# Shaping a minibinder against acylphosphatase

The target is acylphosphatase, a small enzyme that hydrolyses acyl phosphates.

Target sequence: MSDDERATSDDGRVRAHVHVTGRVQGVFYRASTRDAARERGVDGWVRNLDDGRVEAVFEGPGDAVEAMVEWCETGSPAASVEGVDVASEAPEGITGFEIRR

Starting minibinder, 87 residues: SLMDLKANMFYDEETRLFWLYIFDKEDDSVGFLITLYNVPESEVSLVRRVAREELERYGRDEERLKERLEERFRSLGFEFETKVYGR

Predicted complex (target, then binder):
């Protein structure tokens, strides 16, 4: 058993940085994102942008983060999502999921 | 209180769902959603009028606004559910 095998345990943790376009503000999209992330054990944050988009970061197990990105395509009940732009980033060790300014 | 509530309203003709989002102007992650089921298109203007009337009267008191809306929609025979989004 080597240090490489212990270090590779971090390979299961990923970070996705997403921008969501559509009717996604004023429909409780952020609150629904927080609830969905917490239910799945995903860390990060979500916020509204001044241009009408929603910005989010999801950090955690790869399958859980992928599920959150897929969830963003639907969002809250009355949301009308037109697009989800996803970028991969190195994990930053964020804990918990919060709505940000 | 500094609360100043606003409404966003959406109607889907195919599903006959009406979503009434009531939220804090300064924090639109706080408030409540009333989902009205089986709303005929002919009654959409009534639902909007009820929402506007109660918001104008109680738009600084979230709990009272929620109770008033629920009372009015119930008395008018609408089927609905309410979900609250807290701080």
């Amino acid at each position: 058993m080597s240090d490489d095998e212990r270090a590779t345990s971090d390979d299961g943790r990923v970070r996705a940085h997403v921008h969501v376009t559509g009717r996604v503000q004023g429909v409780f999209y952020r609150a629904s994102t927080r609830d969905a992330a917490r239910e799945r054990g995903v860390d990060g944050w979500v916020r509204n942008l001044d241009d009408g988009r929603v910005e989010a970061v999801f950090e955690g197990p790869g399958d859980a983060v992928e599920a959150m990105v897929e969830w963003c395509e639907t969002g809250s009940p009355a949301a009308s999502v037109e697009g989800v732009d996803v970028a991969s980033e190195a994990p930053e060790g964020i804990t918990g999921f919060e709505i940000r300014r | 209180s500094l609360m100043d509530l606003k409404a966003n309203m959406f109607y889907d003709e195919e599903t006959r769902l009406f979503w009434l989002y009531i939220f804090d102007k300064e924090d639109d992650s706080v408030g409540f959603l009333i989902t009205l089921y089986n709303v005929p298109e002919s009654e959409v203007s009534l639902v909007r009028r009820v929402a506007r009337e109660e918001l104008e009267r109680y738009g600084r008191d979230e709990e009272r606004l929620k109770e008033r809306l629920e009372e009015r929609f119930r008395s008018l025979g609408f089927e609905f559910e309410t979900k609250v989004y807290g701080r």

The site centres on a target loop carrying G26, V27 and F28, flanked by R23 on a strand, P77 and A78 on another loop, and a helix that includes R30 and A31. The starting binder meets it mainly with strand residues: N8, F10, W19, Y21, F23, L33 and Y85.

Every structure and binding outcome here is a computational prediction, and none comes from an experiment. Each candidate is made from, and compared with, the best design so far, called the current lead.

## The loop facing target R30

Is replacing D with N at binder position 28 likely to harm binding?

Prediction: Yes, likely very harmful. In the starting design, this loop aspartate forms a salt bridge with target R30 and hydrogen bonds with target N48 and the backbone of target G26. Asparagine has a similar shape but no charge, which suggests that a negative charge near R30 matters. The candidate cannot be placed reliably on the target, so its contacts are unknown. D28 stays.

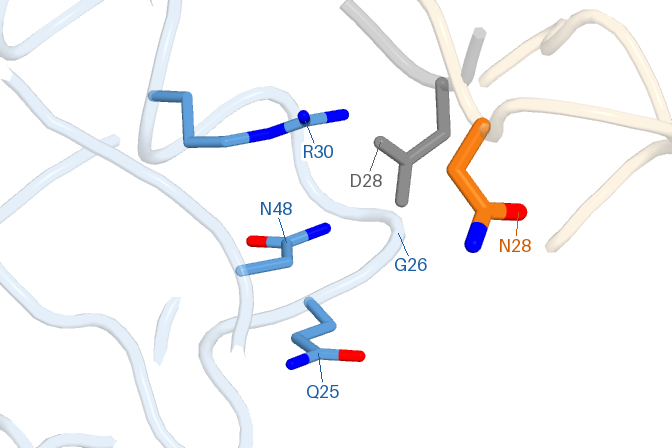
D to N at position 28 near target Q25, G26, R30 and N48, with the old side chain gray, the new one orange and target residues blue. These views use one predicted model apiece and draw its polar contacts as dashes; a bond that most other predictions lack is treated as absent in the text.

## The strands and their neighbouring loops

Do W to F at position 19 and L to A at position 33 together make the binder stick better?

Prediction: No, binding stays roughly where it is. On the second strand, F19 covers target P77 and A78 as tryptophan does. On the third, the short A33 still reaches target F28 but loses P77, while binder Y85 gains packing and a hydrogen bond with target S32. Loss and gain may cancel, and neither replacement is kept.

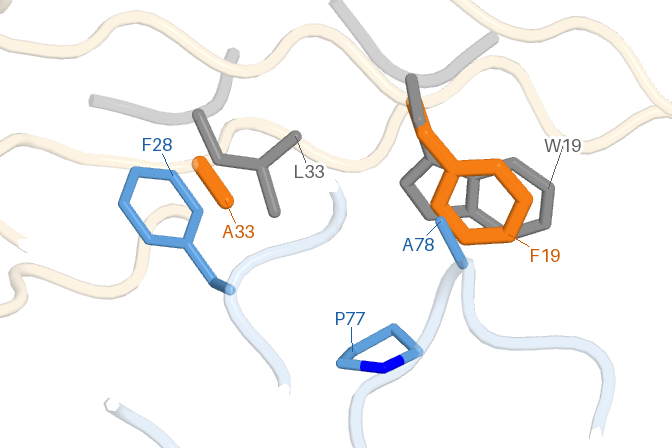
W to F at position 19 and L to A at position 33, with target F28, P77 and A78.

How would you describe the impact of W to Y at position 19?

Prediction: Negligible, most likely. Tyrosine lies against target P77 and A78 just as tryptophan does, so a smaller aromatic ring seems sufficient here. The current lead keeps W19.

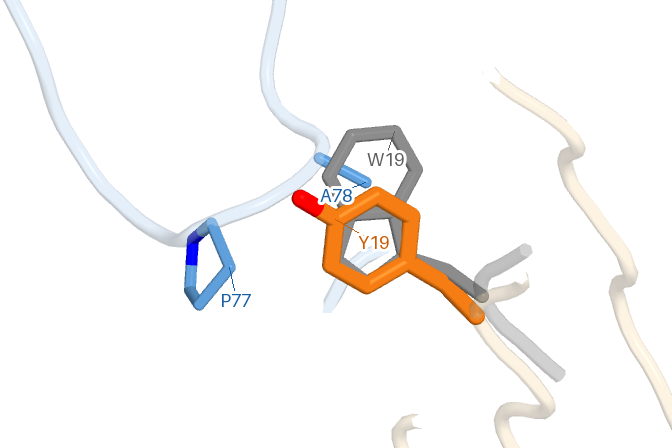
W to Y at position 19, beside target P77 and A78.

If a candidate with Y to R at position 85 were built, would it beat the current lead?

Prediction: Probably not; it would fall short. Y85, on the fourth strand, rests against target F28 and A31. With arginine there is no dependable model of the complex, but a flexible, charged side chain plausibly suits that nonpolar patch poorly. Y85 remains.

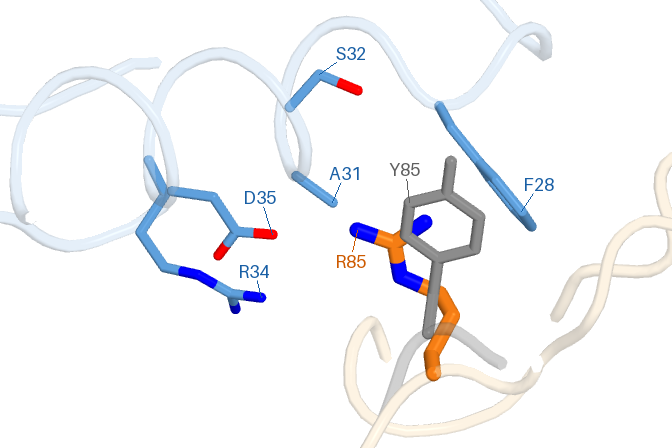
Y to R at position 85, with target F28, A31, S32, R34 and D35.

Does V to I at position 30 leave the target bound more firmly?

Prediction: No, about as firmly. Both valine and isoleucine merely graze target F28 from this binder loop, so the extra carbon apparently finds little to cover. V30 stays.

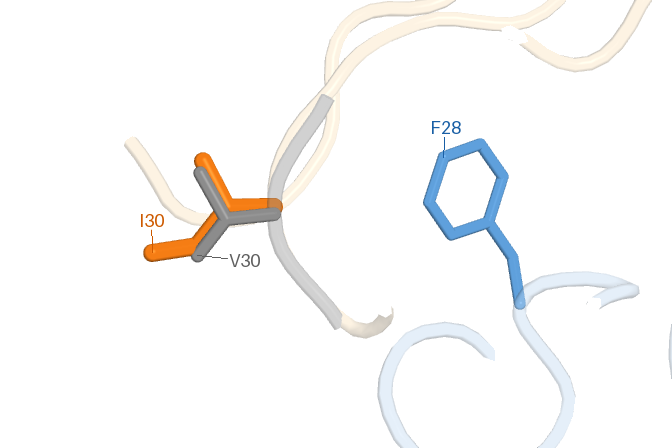
V to I at position 30, near target F28.

Is G to T at position 86 likely to hurt binding?

Prediction: No, it is likely beneficial. Glycine, in the loop at the binder's tail, hardly meets target R34, whereas threonine hydrogen bonds to it through the binder's backbone. How can a side chain improve a backbone contact? Threonine is less flexible than glycine and may hold the chain in a suitable shape. This candidate becomes the current lead.

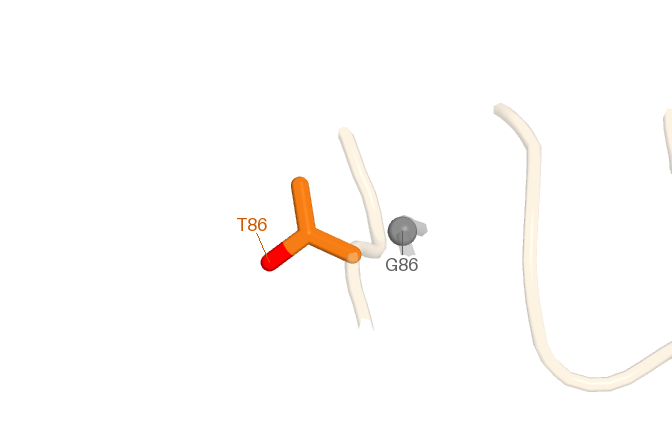
G to T at position 86, with no target residue near enough to be drawn.

Does the binder stick better with I to W at position 22 and T to W at position 86?

Prediction: No, binding becomes far worse. In the current lead, I22 on the second strand only brushes target F28, and the backbone of T86 bonds to target R34. The candidate's placement is too uncertain to read. Either bulky ring might disturb the fold or the interface, and their effects cannot be separated. Both are dropped.

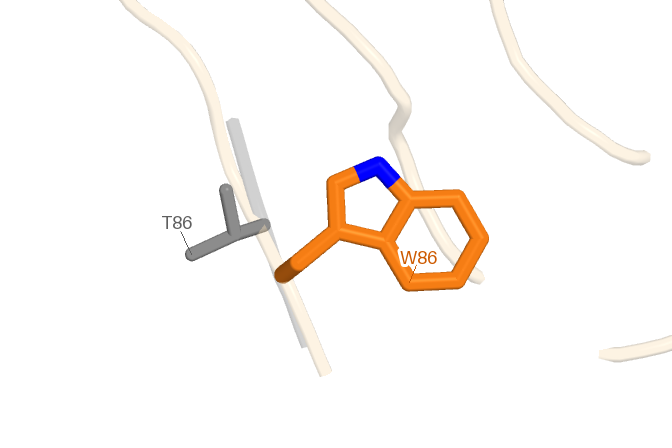
T to W at position 86, with no target residue within drawing range.

What impact would you expect from F to Y at position 10?

Prediction: Next to none, most likely. F10, on the first strand, lies against target R23, V27 and A78. Tyrosine keeps R23 and V27 but gives up A78, a contact that seems to matter little at this position. F10 is retained.

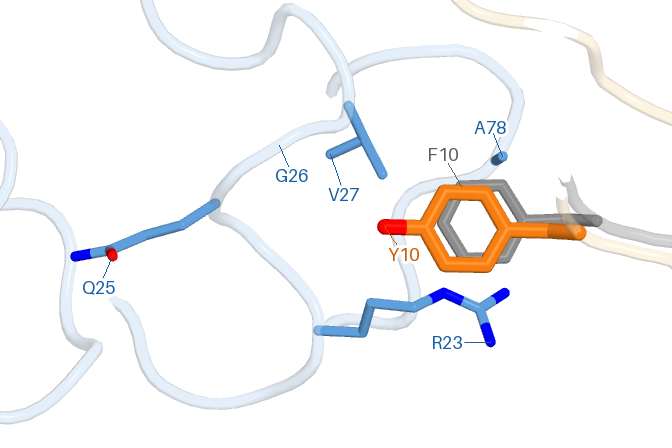
F to Y at position 10, with target R23, Q25, G26, V27 and A78.

Would a candidate with D to P at position 28 and S to D at position 29 outdo the current lead?

Prediction: Most likely, yes. Proline gives up the salt bridge from D28 to target R30 and only skims target F28 and R30. Next door, where serine makes glancing contacts, D29 takes over the salt bridge and settles against target R30 and I99. The charge may be better placed, and proline may stiffen the loop, but neither replacement is tested alone. Both enter the current lead, joining T86.

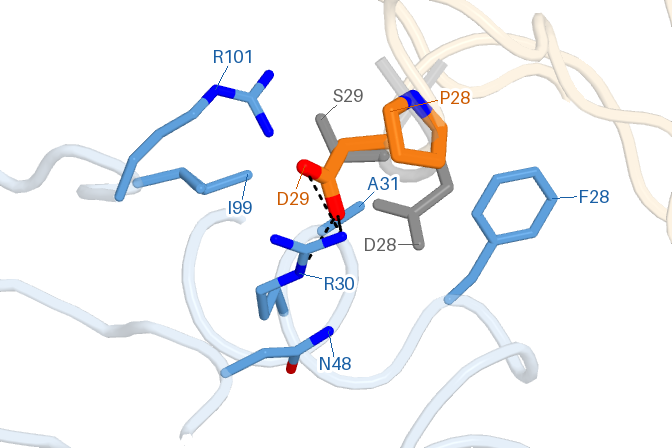
D to P at position 28 and S to D at position 29, with target residues including F28, R30, N48 and I99.

Is the target held more firmly after L to V at position 17?

Prediction: No, less firmly. Neither residue at this second-strand position makes a lasting contact with the target, so the contacts do not explain the loss. L17 stays.

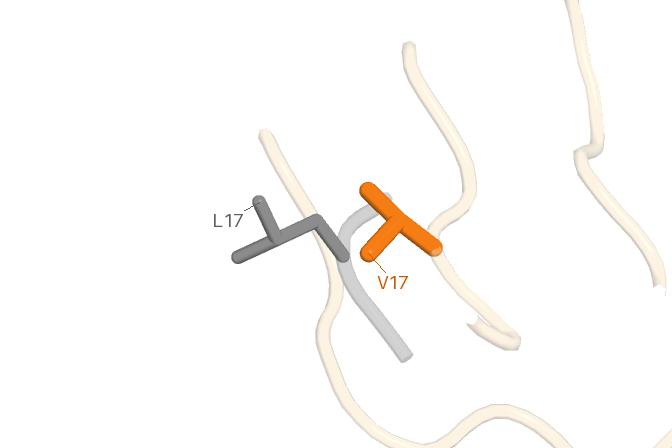
L to V at position 17, with no target residue close enough to show.

## Around target F28 and the adjoining helix

Are Y to F at position 21 and Y to L at position 85 likely to be harmful together?

Prediction: Yes, likely harmful. On the second strand, F21 preserves the packing against target V27, F28 and A78 but, lacking a hydroxyl, loses the hydrogen bonds to the backbone of V27 and A78. L85 keeps target F28 and loses A31. Because the changes come together, we cannot conclude that those hydrogen bonds are needed. Neither replacement is carried forward.

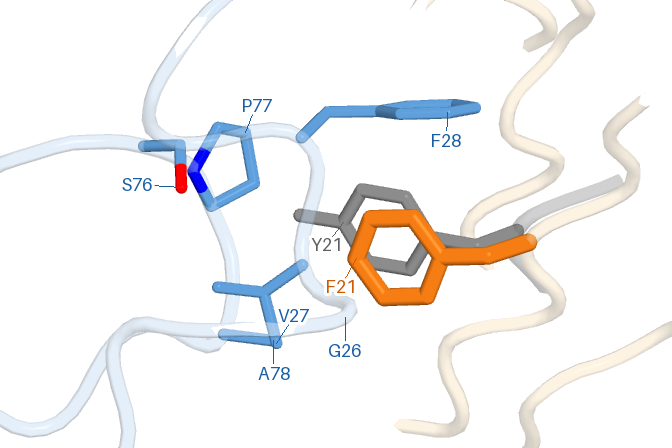
Y to F at position 21, with target G26, V27, F28, S76, P77 and A78.

Does D to W at position 29 help the binder stick?

Prediction: No, it makes binding much worse. Tryptophan still leans on target R30 and I99, but it cannot form aspartate's salt bridge with R30. As with the earlier asparagine at position 28, removing the acid facing R30 is costly, which points to charge pairing as this loop's job. D29 stays.

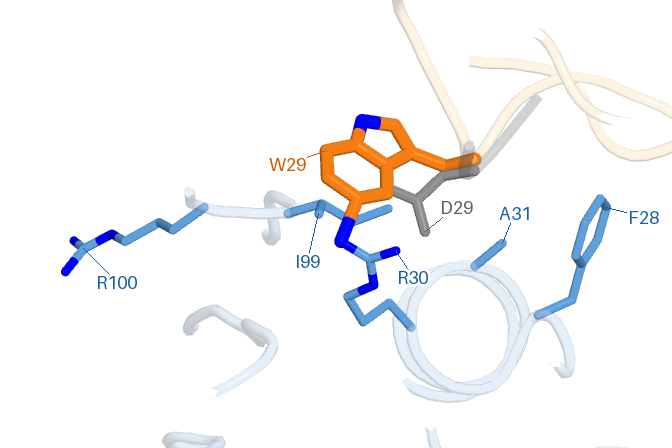
D to W at position 29, with target F28, R30, A31, I99 and R100.

How would you rate the effect of L to F at position 33?

Prediction: Negative, most likely. In the current lead, L33 contacts target P77. Phenylalanine reaches both P77 and F28 of the target, and binder Y85 gains a hydrogen bond to target S32. These added contacts do not account for the decline; perhaps the rigid ring fits the space awkwardly. L33 is kept.

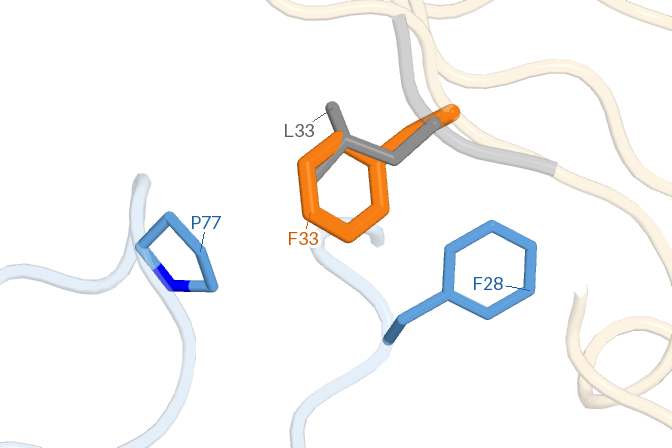
L to F at position 33, beside target F28 and P77.

Suppose we build Y to I at position 21: would it beat the current lead?

Prediction: Most likely yes, and by a wide margin. Isoleucine keeps the packing against target V27 and F28, while giving up tyrosine's contact with target A78 and its hydrogen bonds to the target backbone. Binder L33 now also reaches target F28. A compact, branched side chain, well suited to a strand, may let the nonpolar surfaces fit together better, outweighing the lost bonds. I21 joins the current lead.

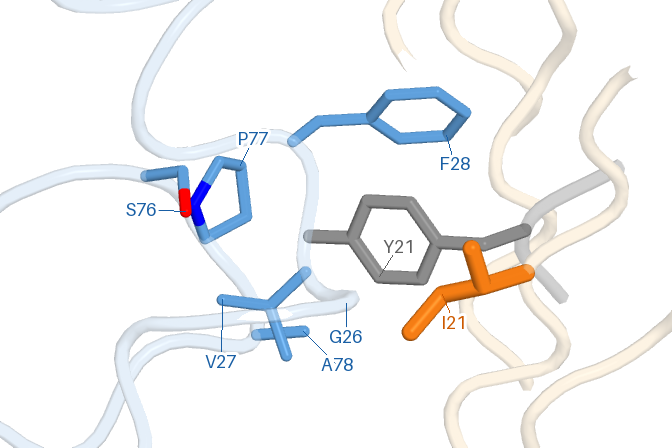
Y to I at position 21, with target G26, V27, F28, S76, P77 and A78.

Does Y to F at position 85 give a firmer hold on the target?

Prediction: No, the hold is about the same. In the current lead, Y85 rests on target F28, while phenylalanine contacts both F28 and A31. The hydroxyl appears dispensable when the ring is preserved. Y85 stays.

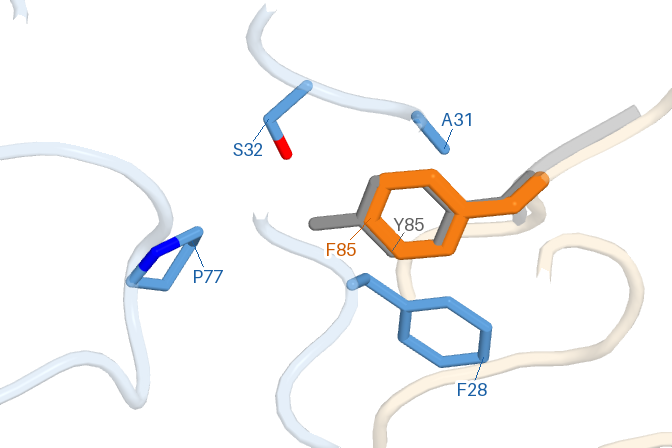
Y to F at position 85, with target F28, A31, S32 and P77.

Is binding likely to suffer from L to I at position 33 together with Y to D at position 85?

Prediction: Yes, and probably severely. I33 keeps leucine's contact with target F28 but loses P77. D85 still touches target F28, yet it swaps an aromatic ring for a negative charge close to target D35. Repulsion is a plausible contributor, though the replacement at position 33 may share the blame. Both are discarded.

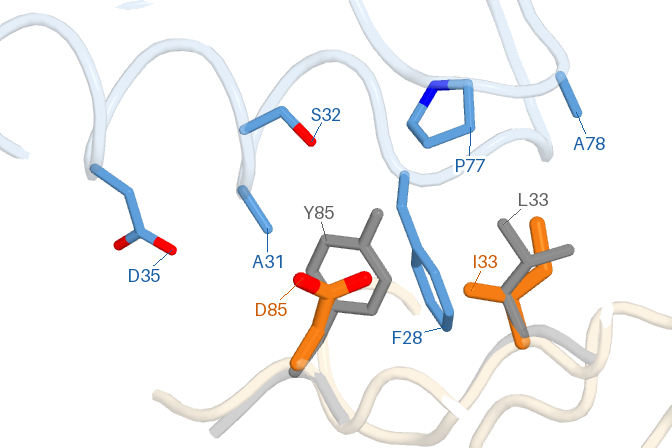
L to I at position 33 and Y to D at position 85, with target residues including F28, D35 and P77.

## The edges of the nonpolar patch

What effect does F to Y at position 32 have on binding?

Prediction: A negligible one, most likely. From the third strand, either ring makes only faint contact with target F28, and the hydroxyl gains no partner on the target. F32 remains.

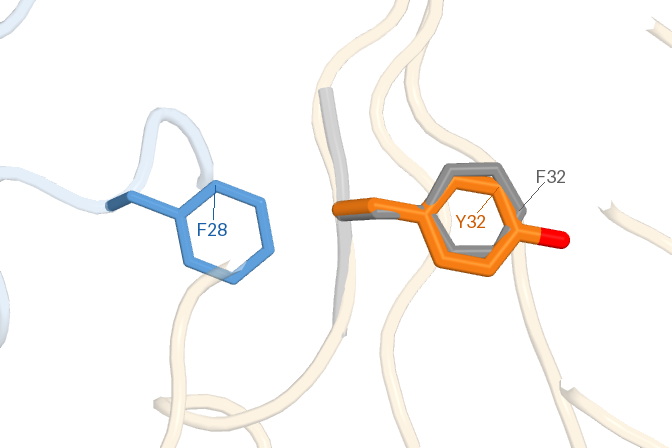
F to Y at position 32, near target F28.

Would F to Y at both positions 10 and 32 surpass the current lead?

Prediction: Probably not; they would be about even. Y10 lies against target R23 and V27 as phenylalanine does, and position 32 remains on the fringe of target F28. Each replacement looks neutral alone, and so does the pair. Neither is kept.

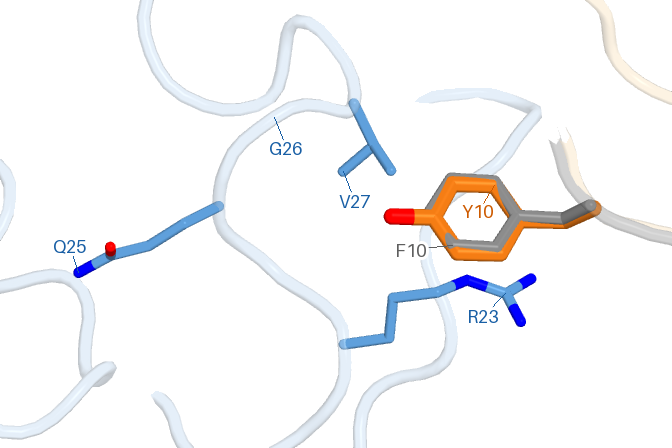
F to Y at position 10, with target R23, Q25, G26 and V27.

## The whole interface

The best design carries Y to I at position 21, D to P at position 28, S to D at position 29 and G to T at position 86. It is predicted to bind far better than the starting design, and its interface is modelled with confidence.

Final sequence: SLMDLKANMFYDEETRLFWLIIFDKEDPDVGFLITLYNVPESEVSLVRRVAREELERYGRDEERLKERLEERFRSLGFEFETKVYTR

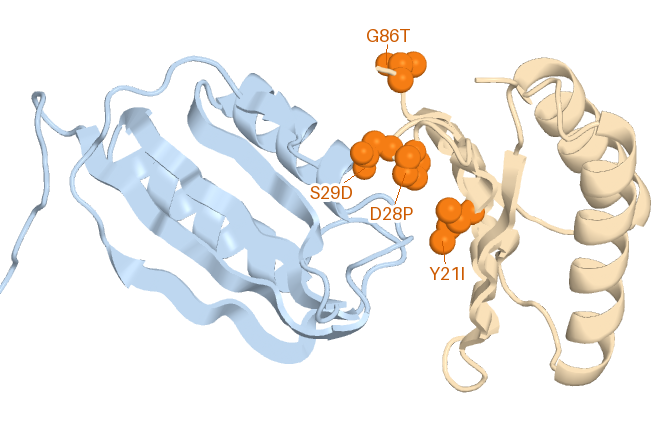
The final complex, with the target pale blue, the binder pale orange and side chains that differ from the start as orange spheres.

What, then, does this target want? The predictions favor a nonpolar binder surface fitted around target F28, supplied by I21, F23, L33 and Y85. Position 21, which also covers target V27, does far better with isoleucine than tyrosine. Position 33 prefers leucine to phenylalanine, and position 85 is served by either tyrosine or phenylalanine. The aromatic rings tried are interchangeable at position 10, against target R23 and V27, and at position 19, against target A78.

Around that surface, the predictions favor an acid paired with target R30, best supplied by D29 alongside P28, and threonine at position 86, whose backbone bonds to target R34. Binder N8 hydrogen bonds to the backbone of target G26, though no candidate tests it.

The predictions argue against removing the acid facing target R30, putting either charge at position 85, shortening L17 to valine, or placing tryptophans at positions 22 and 86 together.